# Reading a Charged Epitope: An Antibody Against a Helix-Turn-Helix Domain

The target is a helix-turn-helix domain protein, from a family best known for binding DNA. The site studied here poses a problem of mixed charge. Acids (D12, D41, D46, E48, E68, E69) sit close to bases (K9, R64, R66, R67), with a small greasy patch around L8, L38 and V43. A binder must match each charge with its opposite and still cover the patch.

The binder is an antibody Fv, a heavy and a light variable domain, numbered sequentially along each chain. All structures and outcomes below were computed by a structure prediction model; none has been tested in the laboratory, so whether any of these antibodies really binds is unknown.

Each mutant was built from the template, meaning the best design so far, and compared with it. Most carried several changes, which share the credit or blame.

Target sequence: MTQCERILKYLDEHGSITRAEAMSECGIANFTARVSDLRRDGVALDVETVTQKNRYGETVRFARYRREE

Starting antibody: VH: QVQLQESGAELMKPGASVKLSCKTSGYTSTSRRMEWLKQRPGHGLEWVGEIIPNYSFPKYNEKFKGRATFTADTSSNMAYMQLSSLTTEDSAIYYCARFPVNNKPQEDYWGQGTSVTVSS VL: DIVMTQSPSSLSVSAGEKVTLSCKSSQSLLNDFSGKNKLAWYQQKPGQAPKLLIYGASKRASGVPDRFTGSGSGTDFTLTISSVQAEDLAVYYCQNDRSRQRTFGAGTKLELK

Modelled complex:
């Protein structure tokens, strides 16, 4: 299963994916490159910025991707 | 220039299966997302589903799930839709199409349509 | 599934008249991530495949004349043809482009007197 296929399956099962989830759940180090590959192949991906606190109480921001449509 | 060429008309009996083809040519390959649509007189357009050929990743309209199967052969620039357990309600024109993608939202491409007639 | 409802079902007008076609969706077509209304309009002339006319509710596709204007947001959308031409004889479909399960309205047939 290619890395892009892992992302598509994860999106189908979970609805969205972050860079951290791509690493930990899909074993993908270069998530940005895989997003570019998916978009080239006609996969529409929406991005939102998520703001939350980590386990140290610090505010962090990160991108969350989902399949548009 | 991108072109989608569909297979010729089909005359079928109830209970049979039909396999429709769509050949792409031009700059863009068949690796990109492809859509299949059904059009009956008086019923407008109905989305049958999509396939992303590069990943063999289909999505079917629930109404056709289990009867429709999408495949593709990217080496020959061919996409296929097989529809099984045909009834007279499957008589329609079927299109292959490429809906717009995010980086080219102004462009769509459609085949000319394949007429399928199912009669006893 | 998102149900798309178009009105009127058919319309007969003279060349040069302004026409307005309505499309309503059962759910909002506003994509929360992008902030875009994911509504498309397609034109299908007799004997031809459909062709994209409007995307994103209000943006014209390539080669579409300025007389075609899309508007609306959320659940209520409008296609306006400011001065109907003979070549505009077609069925017009609105399409939910927000979900992967794409759905179309039943169409509005435009006829010229």
């Amino acid at each position: 299963m290619t890395q892009c296929e892992r992302i598509l399956k994860y999106l189908d099962e979970h609805g969205s994916i972050t860079r951290a989830e791509a690493m930990s759940e899909c074993g993908i180090a270069n998530f940005t490159a895989r997003v570019s590959d998916l978009r080239r192949d006609g996969v529409a991906l929406d991005v939102e910025t998520v703001t939350q606190k980590n386990r140290y109480g610090e505010t962090v921001r990160f991108a969350r991707y989902r399949r548009e449509e | 220039q991108v072109q989608l060429q569909e297979s010729g008309a089909e005359l079928m009996k109830p209970g049979a299966s039909v396999k429709l083809s769509c050949k792409t040519s031009g700059y863009t390959s068949t690796s990109r997302r492809m859509e299949w649509l059904k059009q009956r007189p008086g019923h407008g357009l109905e989305w049958v589903g999509e396939i992303i050929p590069n990943y063999s990743f289909p999505k079917y309209n629930e109404k056709f799930k289990g009867r429709a199967t999408f495949t593709a052969d990217t080496s020959s620039n061919m996409a296929y839709m097989q529809l099984s357990s045909l009834t007279t309600e499957d008589s329609a024109i079927y299109y292959c199409a490429r809906f717009p993608v995010n980086n080219k939202p102004q462009e769509d491409y459609w085949g000319q349509g394949t007429s399928v007639t199912v009669s006893s | 599934d998102i149900v798309m409802t178009q009105s009127p079902s058919s319309l007969s007008v003279s060349a040069g008249e302004k026409v307005t076609l309505s499309c309503k969706s059962s759910q909002s077509l506003l994509n929360d991530f992008s902030g875009k209304n994911k509504l498309a309009w397609y034109q299908q002339k007799p004997g031809q495949a459909p062709k994209l006319l409007i995307y994103g509710a209000s943006k014209r596709a390539s080669g579409v004349p300025d007389r075609f204007t899309g508007s609306g947001s959320g659940t209520d959308f409008t296609l306006t043809i400011s001065s109907v031409q003979a070549e505009d004889l077609a069925v017009y479909y609105c399409q939910n482009d927000r979900s992967r399960q794409r759905t179309f309205g039943a169409g509005t047939k435009l006829e010229l007197k």

## 1. Heavy R33S and N54Q, light N31T and R100L

In the template, heavy R33 hydrogen-bonded to the target's D41, backbone to backbone, and its side chain reached the backbone of G42. Heavy N54 hydrogen-bonded to D41, and light N31 to D46. Light R100 formed a salt bridge with D12 and lay against R67 and E69.

The mutant was inferior by the score, and the template stayed. The model offered no pose firm enough to show new contacts. One likely factor is that serine is too short to replace the reach of arginine at heavy 33.

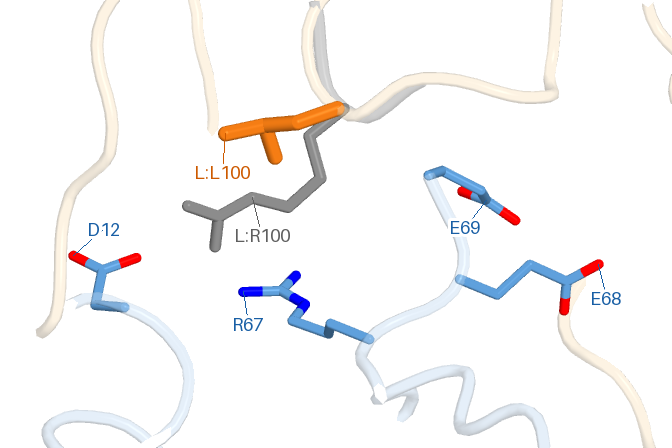
Light R100L, with the old side chain in gray, the new one in orange and target residues D12, R67, E68 and E69 in blue, the mutant being laid onto the earlier pose. Only one of the repeated predictions is pictured each time, with dashes for its possible hydrogen bonds; a bond that most other predictions lack is treated as absent in the text.

## 2. Heavy Y55L and F57M

Heavy Y55 covered target C4, E5, L8 and L38 and hydrogen-bonded to D41. Heavy F57 rested on L8 and D12. Both changes replaced an aromatic ring with a flexible aliphatic chain.

They were predicted to be tolerated, with no real gain, so the template was kept. L55 still touched E5 and L8, and M57 touched L8, while heavy R32 lost its contact with D41. Perhaps keeping greasy side chains over L8 was enough, though the contacts alone would have suggested a loss.

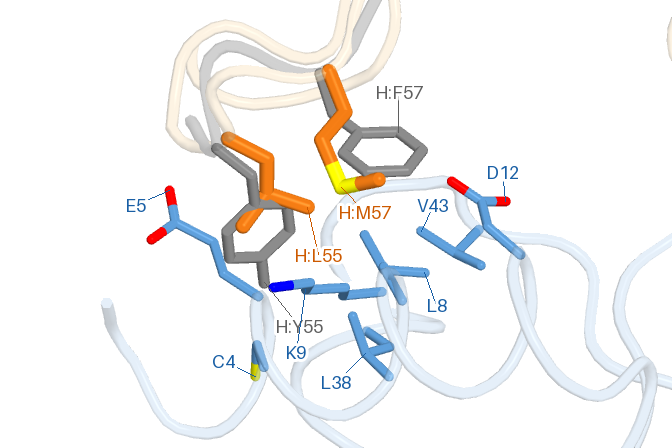
Heavy Y55L and F57M near target residues C4, E5, L8, K9, D12, L38 and V43.

## 3. Heavy R32E and light R100Y

Heavy R32 lay against target D41. Light R100 was the same arginine described in the first mutant, paired with D12. One change reversed a charge; the other exchanged a charge for an aromatic ring.

This was a poorer predicted binder, and the template did not change. No reliable pose emerged for either new residue. The glutamate probably hurt by placing a negative charge near the negative D41.

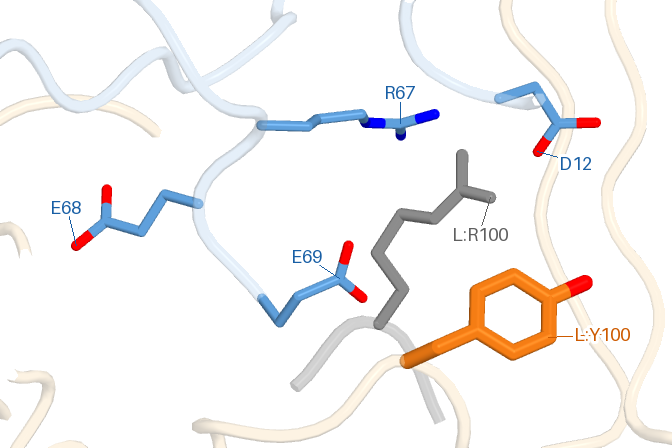
Light R100Y beside target residues D12, R67, E68 and E69.

## 4. Heavy R32W and V101T, light N31F and R102W

Heavy R32 again contacted target D41, and heavy V101 just grazed G42. On the light chain, N31 hydrogen-bonded to D46 and R102 formed a salt bridge with E69. Three of the four changes brought in large aromatic rings.

Together they were predicted to diminish binding, so the template was retained. The interface was not modelled with enough confidence to read. A plausible contributor is R102W, since tryptophan has no charge with which to pair with E69.

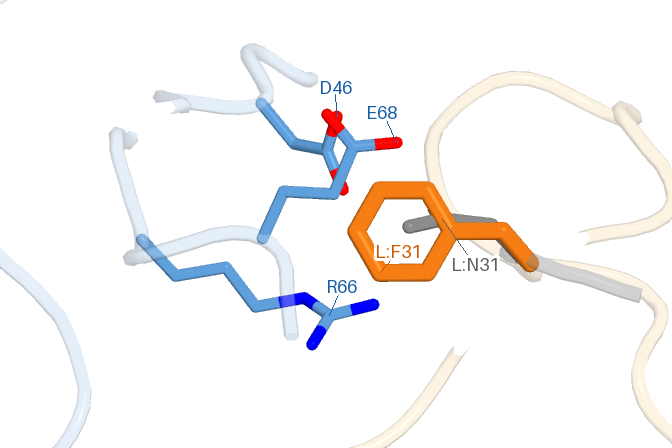
Light N31F near target residues D46, R66 and E68, with the mutant laid onto the earlier pose.

## 5. Heavy S31A and S56N, light S34N and D97Y

None of these positions did much in the template. Heavy S31 skimmed target D41, light D97 skimmed E69, and heavy S56 and light S34 had no steady contact with the target.

The mutant was superior by the score and became the new template. Light N34 now hydrogen-bonded to D46, and light Y97 lay against E68; heavy A31 and N56 behaved much as their predecessors had. Removing the negative charge of D97 from the neighborhood of E69 may have helped, but the four changes were not separated.

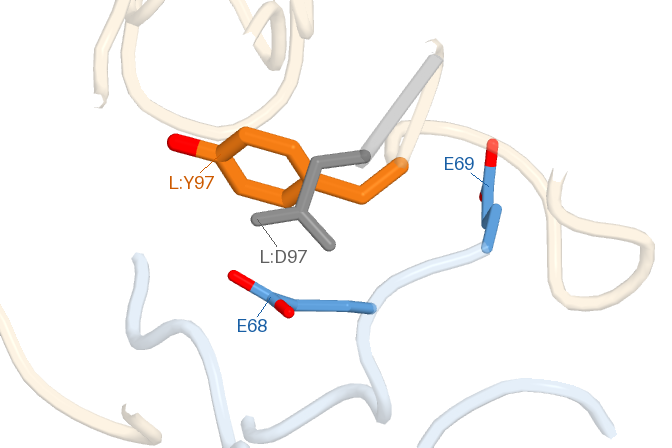
Light D97Y beside target residues E68 and E69.

## 6. Heavy R32M and light S99P

Heavy R32 still contacted target D41. Light S99 shared a backbone-to-backbone hydrogen bond with E69. Methionine is long but uncharged, and proline stiffens the backbone.

The pair was predicted to be damaging, and the template stood. Neither new side chain could be placed with confidence. Loss of the positive charge near D41 is a reasonable suspect, in keeping with the earlier glutamate and tryptophan mutants at heavy 32.

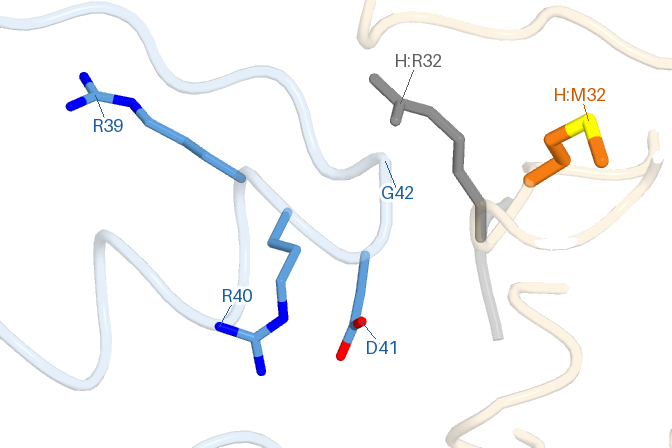
Heavy R32M near target residues R39, R40, D41 and G42.

## 7. Light K38I and R100K

In this template, light K38 formed salt bridges with target D46 and E68. Light R100 paired with D12 and touched E69, despite lying near the like-charged R67. One change removed a charge; the other kept it on a different side chain.

The score was level with the template's, which was therefore kept. I38 now lay against E69, while K100 had no steady contact. Heavy I52 gained contact with L8, and light Y97 with E69. These gains may have offset the lost charge pairs.

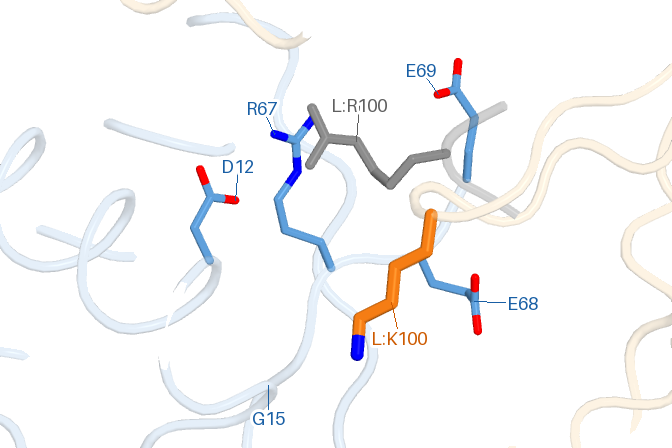
Light R100K near target residues D12, G15, R67, E68 and E69.

## 8. Light F33T and R100E

Light F33 spread across target D46, V47, E48 and R66. Light R100 held its salt bridge with D12. Here a large ring became a small polar group, and a positive charge became a negative one.

The changes were predicted to be tolerated, and the template was unchanged. T33 kept only E48, and E100 sat near the like-charged D12 while touching E69. Heavy K59 gained contact with R67, and light Y97 with E69. The contacts at the two changed positions do not explain so mild a result.

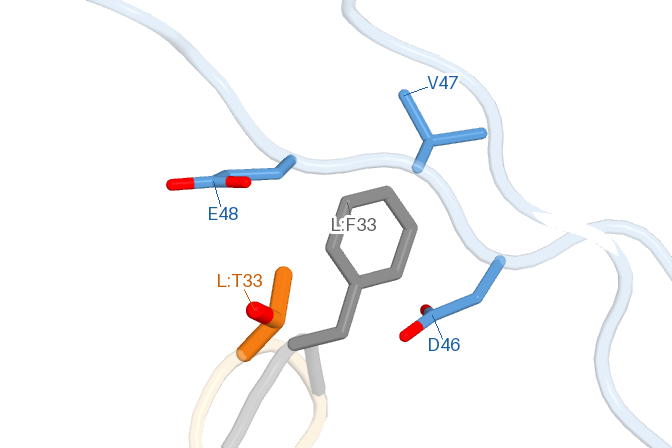
Light F33T near target residues D46, V47 and E48, with the old binder laid onto the new pose.

## 9. Heavy A31Y and light F33I

Heavy A31 only skimmed target D41. Light F33 made the same broad contact as before, with D46, V47, E48 and R66.

Predicted binding was neither boosted nor diminished, so the template carried on. Y31 found no steady partner. I33 kept E48 and R66, while light R102 regained a salt bridge with E69. Isoleucine, still hydrophobic, was perhaps a fair substitute for the ring.

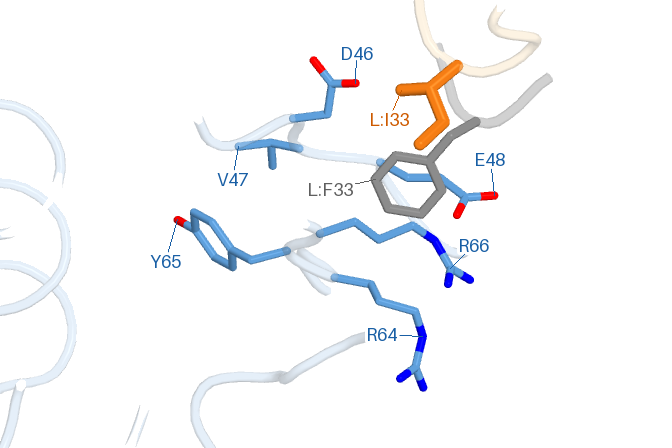
Light F33I near target residues D46, V47, E48, R64, Y65 and R66.

## 10. Heavy E50L and I52K

Heavy E50 formed a salt bridge with target R67. Its neighbor, heavy I52, came close to L8, D41, V43 and R67 without settling firmly on any of them. The changes removed a negative charge and added a positive one.

The mutant was far inferior by the score, and the template remained. No trustworthy pose was returned. The charge balance around R67 offers a likely reason: leucine cannot pair with it, and lysine would repel it.

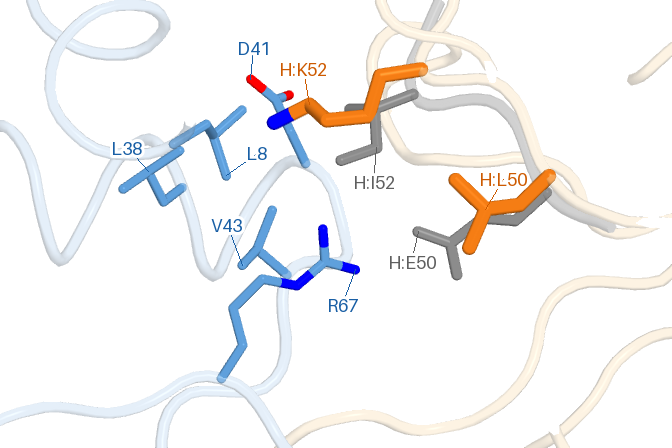
Heavy I52K and E50L near target residues L8, L38, D41, V43 and R67, with the mutant laid onto the earlier pose.

## 11. Light N31D and S99R

Light N31 hydrogen-bonded to target D46, and light S99 made its backbone-to-backbone hydrogen bond with E69. Position 31 has an acid on one side and the basic R66 on the other, so the aspartate could have been drawn either way.

This was a better predicted binder and became the new template. D31 formed a salt bridge with R66, though it also sat near the like-charged D46. R99 had no steady contact. Heavy I52, F57 and V101 gained contact with L8, K9 and A44 respectively. The new charge pair with R66 is the likeliest help, but S99R was not tested apart from it.

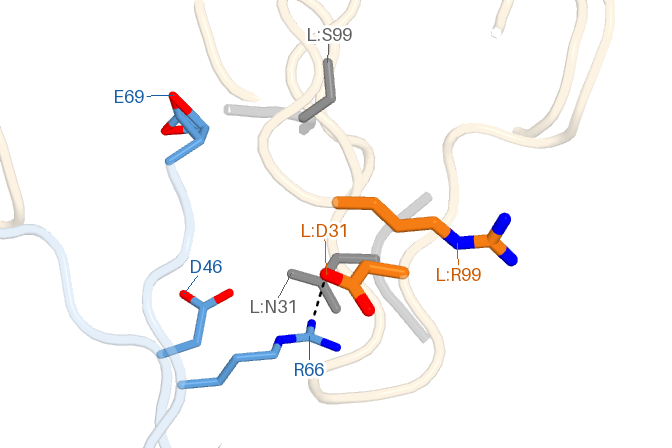
Light N31D and S99R near target residues D46, R66 and E69.

## 12. Heavy I52W and V101I

By now heavy I52 lay on target L8 and V43, and heavy V101 on G42 and A44. Both changes enlarged a hydrophobic side chain, the first by a great deal.

They were predicted to be severely damaging, so the template was kept. The new residues had no dependable placement. Tryptophan was probably too bulky for the space that isoleucine had filled.

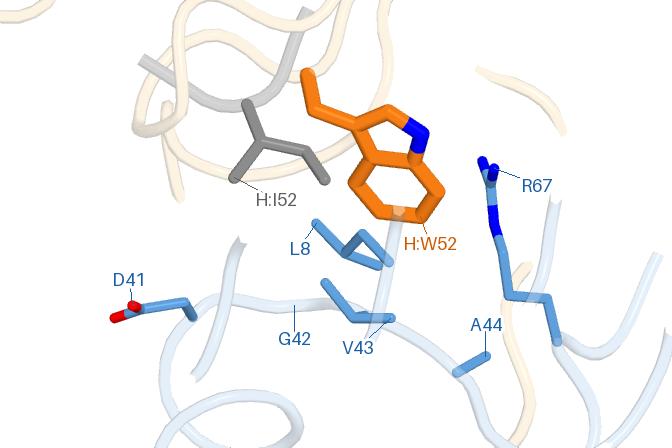
Heavy I52W near target residues L8, D41, G42, V43, A44 and R67.

## 13. Heavy N54K and light Y97S

Heavy N54 touched target D41 and hydrogen-bonded to it. Light Y97 lay against E69. One change added a positive charge; the other trimmed away a ring.

The mutant was far superior by the score and became the template. K54 formed a salt bridge with D41, while S97 merely brushed E69. Around D41, heavy S29 now hydrogen-bonded to its backbone, and heavy T30 and A31 bonded to it backbone to backbone. Heavy R32 and R33 gave up their former contacts there. Pairing lysine with the acidic D41 is the likely gain, though Y97S came with it.

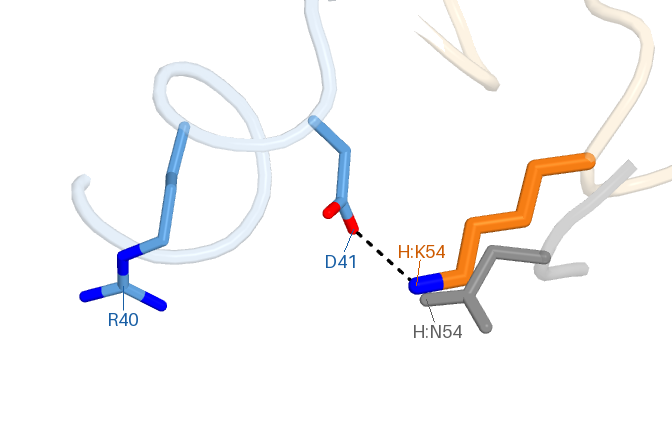
Heavy N54K near target residues R40 and D41.

## 14. Heavy P53M and light K38I

Heavy P53 had no steady contact with the target. Light K38 lay against target E69, and its side chain hydrogen-bonded to that residue's backbone.

This pair was predicted to be damaging, and the template held. M53 still touched nothing steadily, and I38 kept only its packing on E69. Heavy R32 gained a salt bridge with D41, but heavy S29, T30 and A31 lost their hydrogen bonds to it. Isoleucine's inability to hydrogen-bond through its side chain may have contributed.

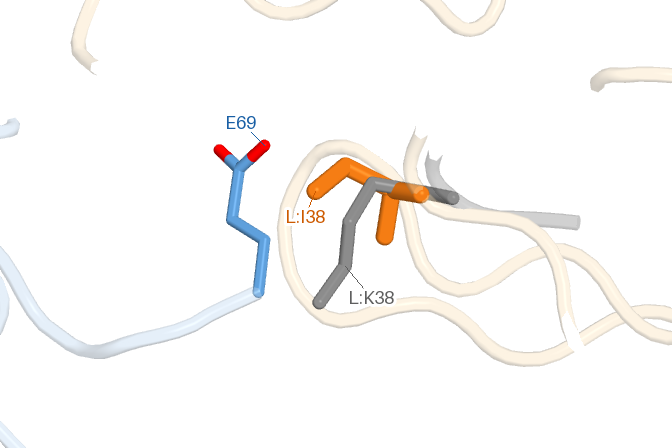
Light K38I beside target residue E69.

## 15. Light K38I and R100K

This pair had been tried before, on an earlier template. Now K38 held the backbone of target E69, and R100 paired with D12 while touching R67 and E69.

This time the mutant was inferior by the score, and the template stayed. I38 still lay on E69, which K100 only grazed. Light R98 lost its salt bridge with E69, while heavy K59 gained one with D12. The weaker hold on E69 is a likely reason; evidently, the same changes can fare differently in a different template.

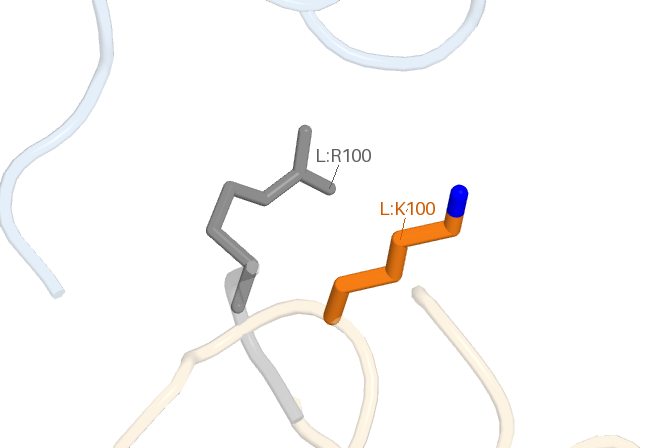
Light R100K, with the old binder laid onto the new pose and no target residue close enough to be drawn.

## 16. Heavy F57Y and N102W

Heavy F57 covered target L8, K9 and D12. The side chain of heavy N102 hydrogen-bonded to D46 and E68, and its backbone also bonded to E68.

The changes were predicted to diminish binding greatly, leaving the template in place. Y57 kept L8 and K9. W102 moved onto A44 and retained only the backbone hydrogen bond to E68, while heavy T30 and A31 lost theirs to D41. The bulky, mostly nonpolar tryptophan was probably a poor stand-in for asparagine beside two acids.

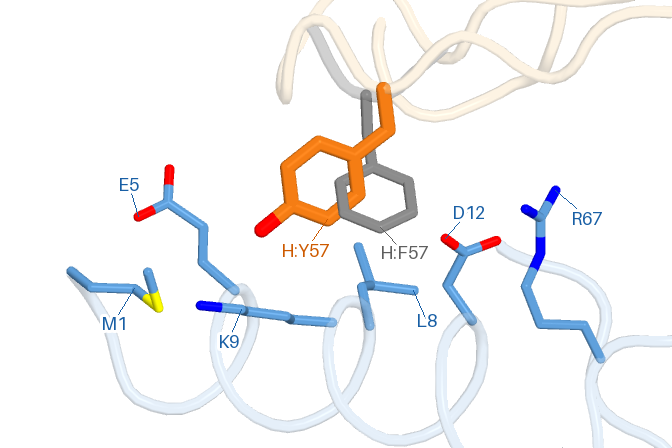
Heavy F57Y near target residues M1, E5, L8, K9, D12 and R67.

## 17. Heavy R33W and K54G, light R98Y and R100T

Heavy R33 now hydrogen-bonded to the backbone of target E68. Heavy K54 paired with D41, light R98 with E69 and light R100 with D12. All four changes removed a positive charge.

The result was a far poorer predicted binder, and the template was not replaced. W33 and T100 both lay on R67, Y98 only skimmed E69, and G54 touched nothing steadily. Heavy S29 and T30 also lost their hydrogen bonds to D41. Giving up three salt bridges to acids at once is the likely cause.

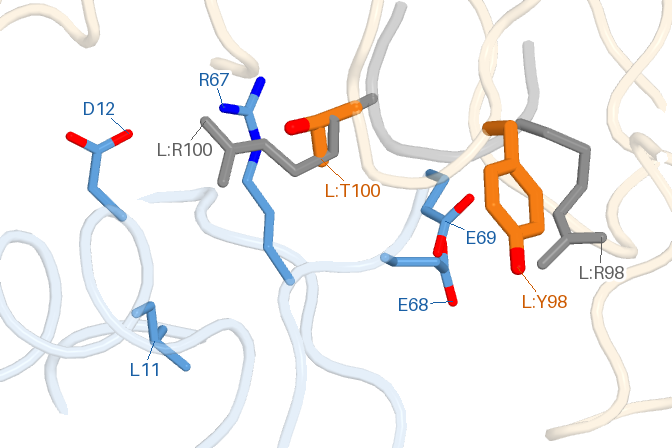
Light R100T and R98Y near target residues L11, D12, R67, E68 and E69.

## The best design

The best design overall was the mutant that introduced heavy N54K and light Y97S, on top of the changes carried forward earlier. It was far superior to the starting antibody by the score, and its interface was modelled with confidence.

Final antibody: VH: QVQLQESGAELMKPGASVKLSCKTSGYTSTARRMEWLKQRPGHGLEWVGEIIPKYNFPKYNEKFKGRATFTADTSSNMAYMQLSSLTTEDSAIYYCARFPVNNKPQEDYWGQGTSVTVSS VL: DIVMTQSPSSLSVSAGEKVTLSCKSSQSLLDDFNGKNKLAWYQQKPGQAPKLLIYGASKRASGVPDRFTGSGSGTDFTLTISSVQAEDLAVYYCQNSRRRQRTFGAGTKLELK

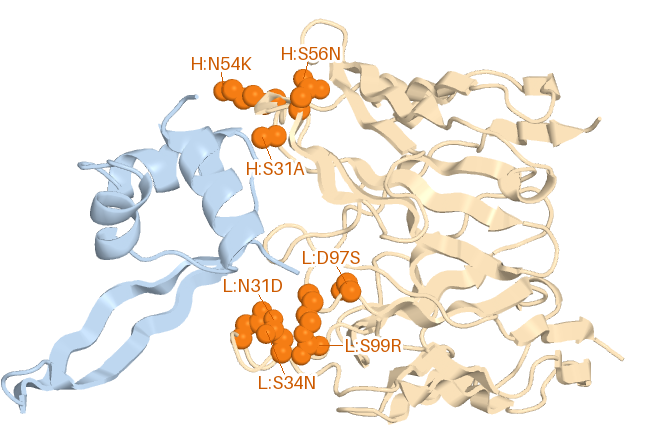
The whole final complex, with the target in pale blue, the binder in pale orange and the side chains that differ from the start as orange spheres.

## What this target wants from a binder

The predictions favor positive charge facing the target's acids. Heavy K54 suits D41: glutamine and glycine there appeared only in poorer mutants. Arginine is the safer choice at heavy 32 and 33, where every replacement tried came with a loss, and light R98 and R102 look worth keeping opposite E69, on one test each.

They favor negative charge where the target is basic: heavy E50 against R67, and light D31 against R66. Threonine and phenylalanine at light 31 both appeared in poorer mutants.

In the middle, a medium-sized hydrophobic residue fits best. Heavy I52 lost out to both lysine and tryptophan, and V101 to both threonine and isoleucine, always in company with other changes. Heavy N102 seems to need its small polar side chain.

Some positions are more forgiving. Light F33 accepted threonine and isoleucine, and heavy Y55L with F57M cost nothing, although F57Y failed alongside N102W. Light K38 and R100 were replaceable in an earlier template but less so later; keeping both is prudent.

Avoid a negative charge near D41, a positive one at heavy 52 near R67, and large aromatic rings in tight or charged spots. Since most changes were tested in groups, treat these as well-founded guesses and test them singly.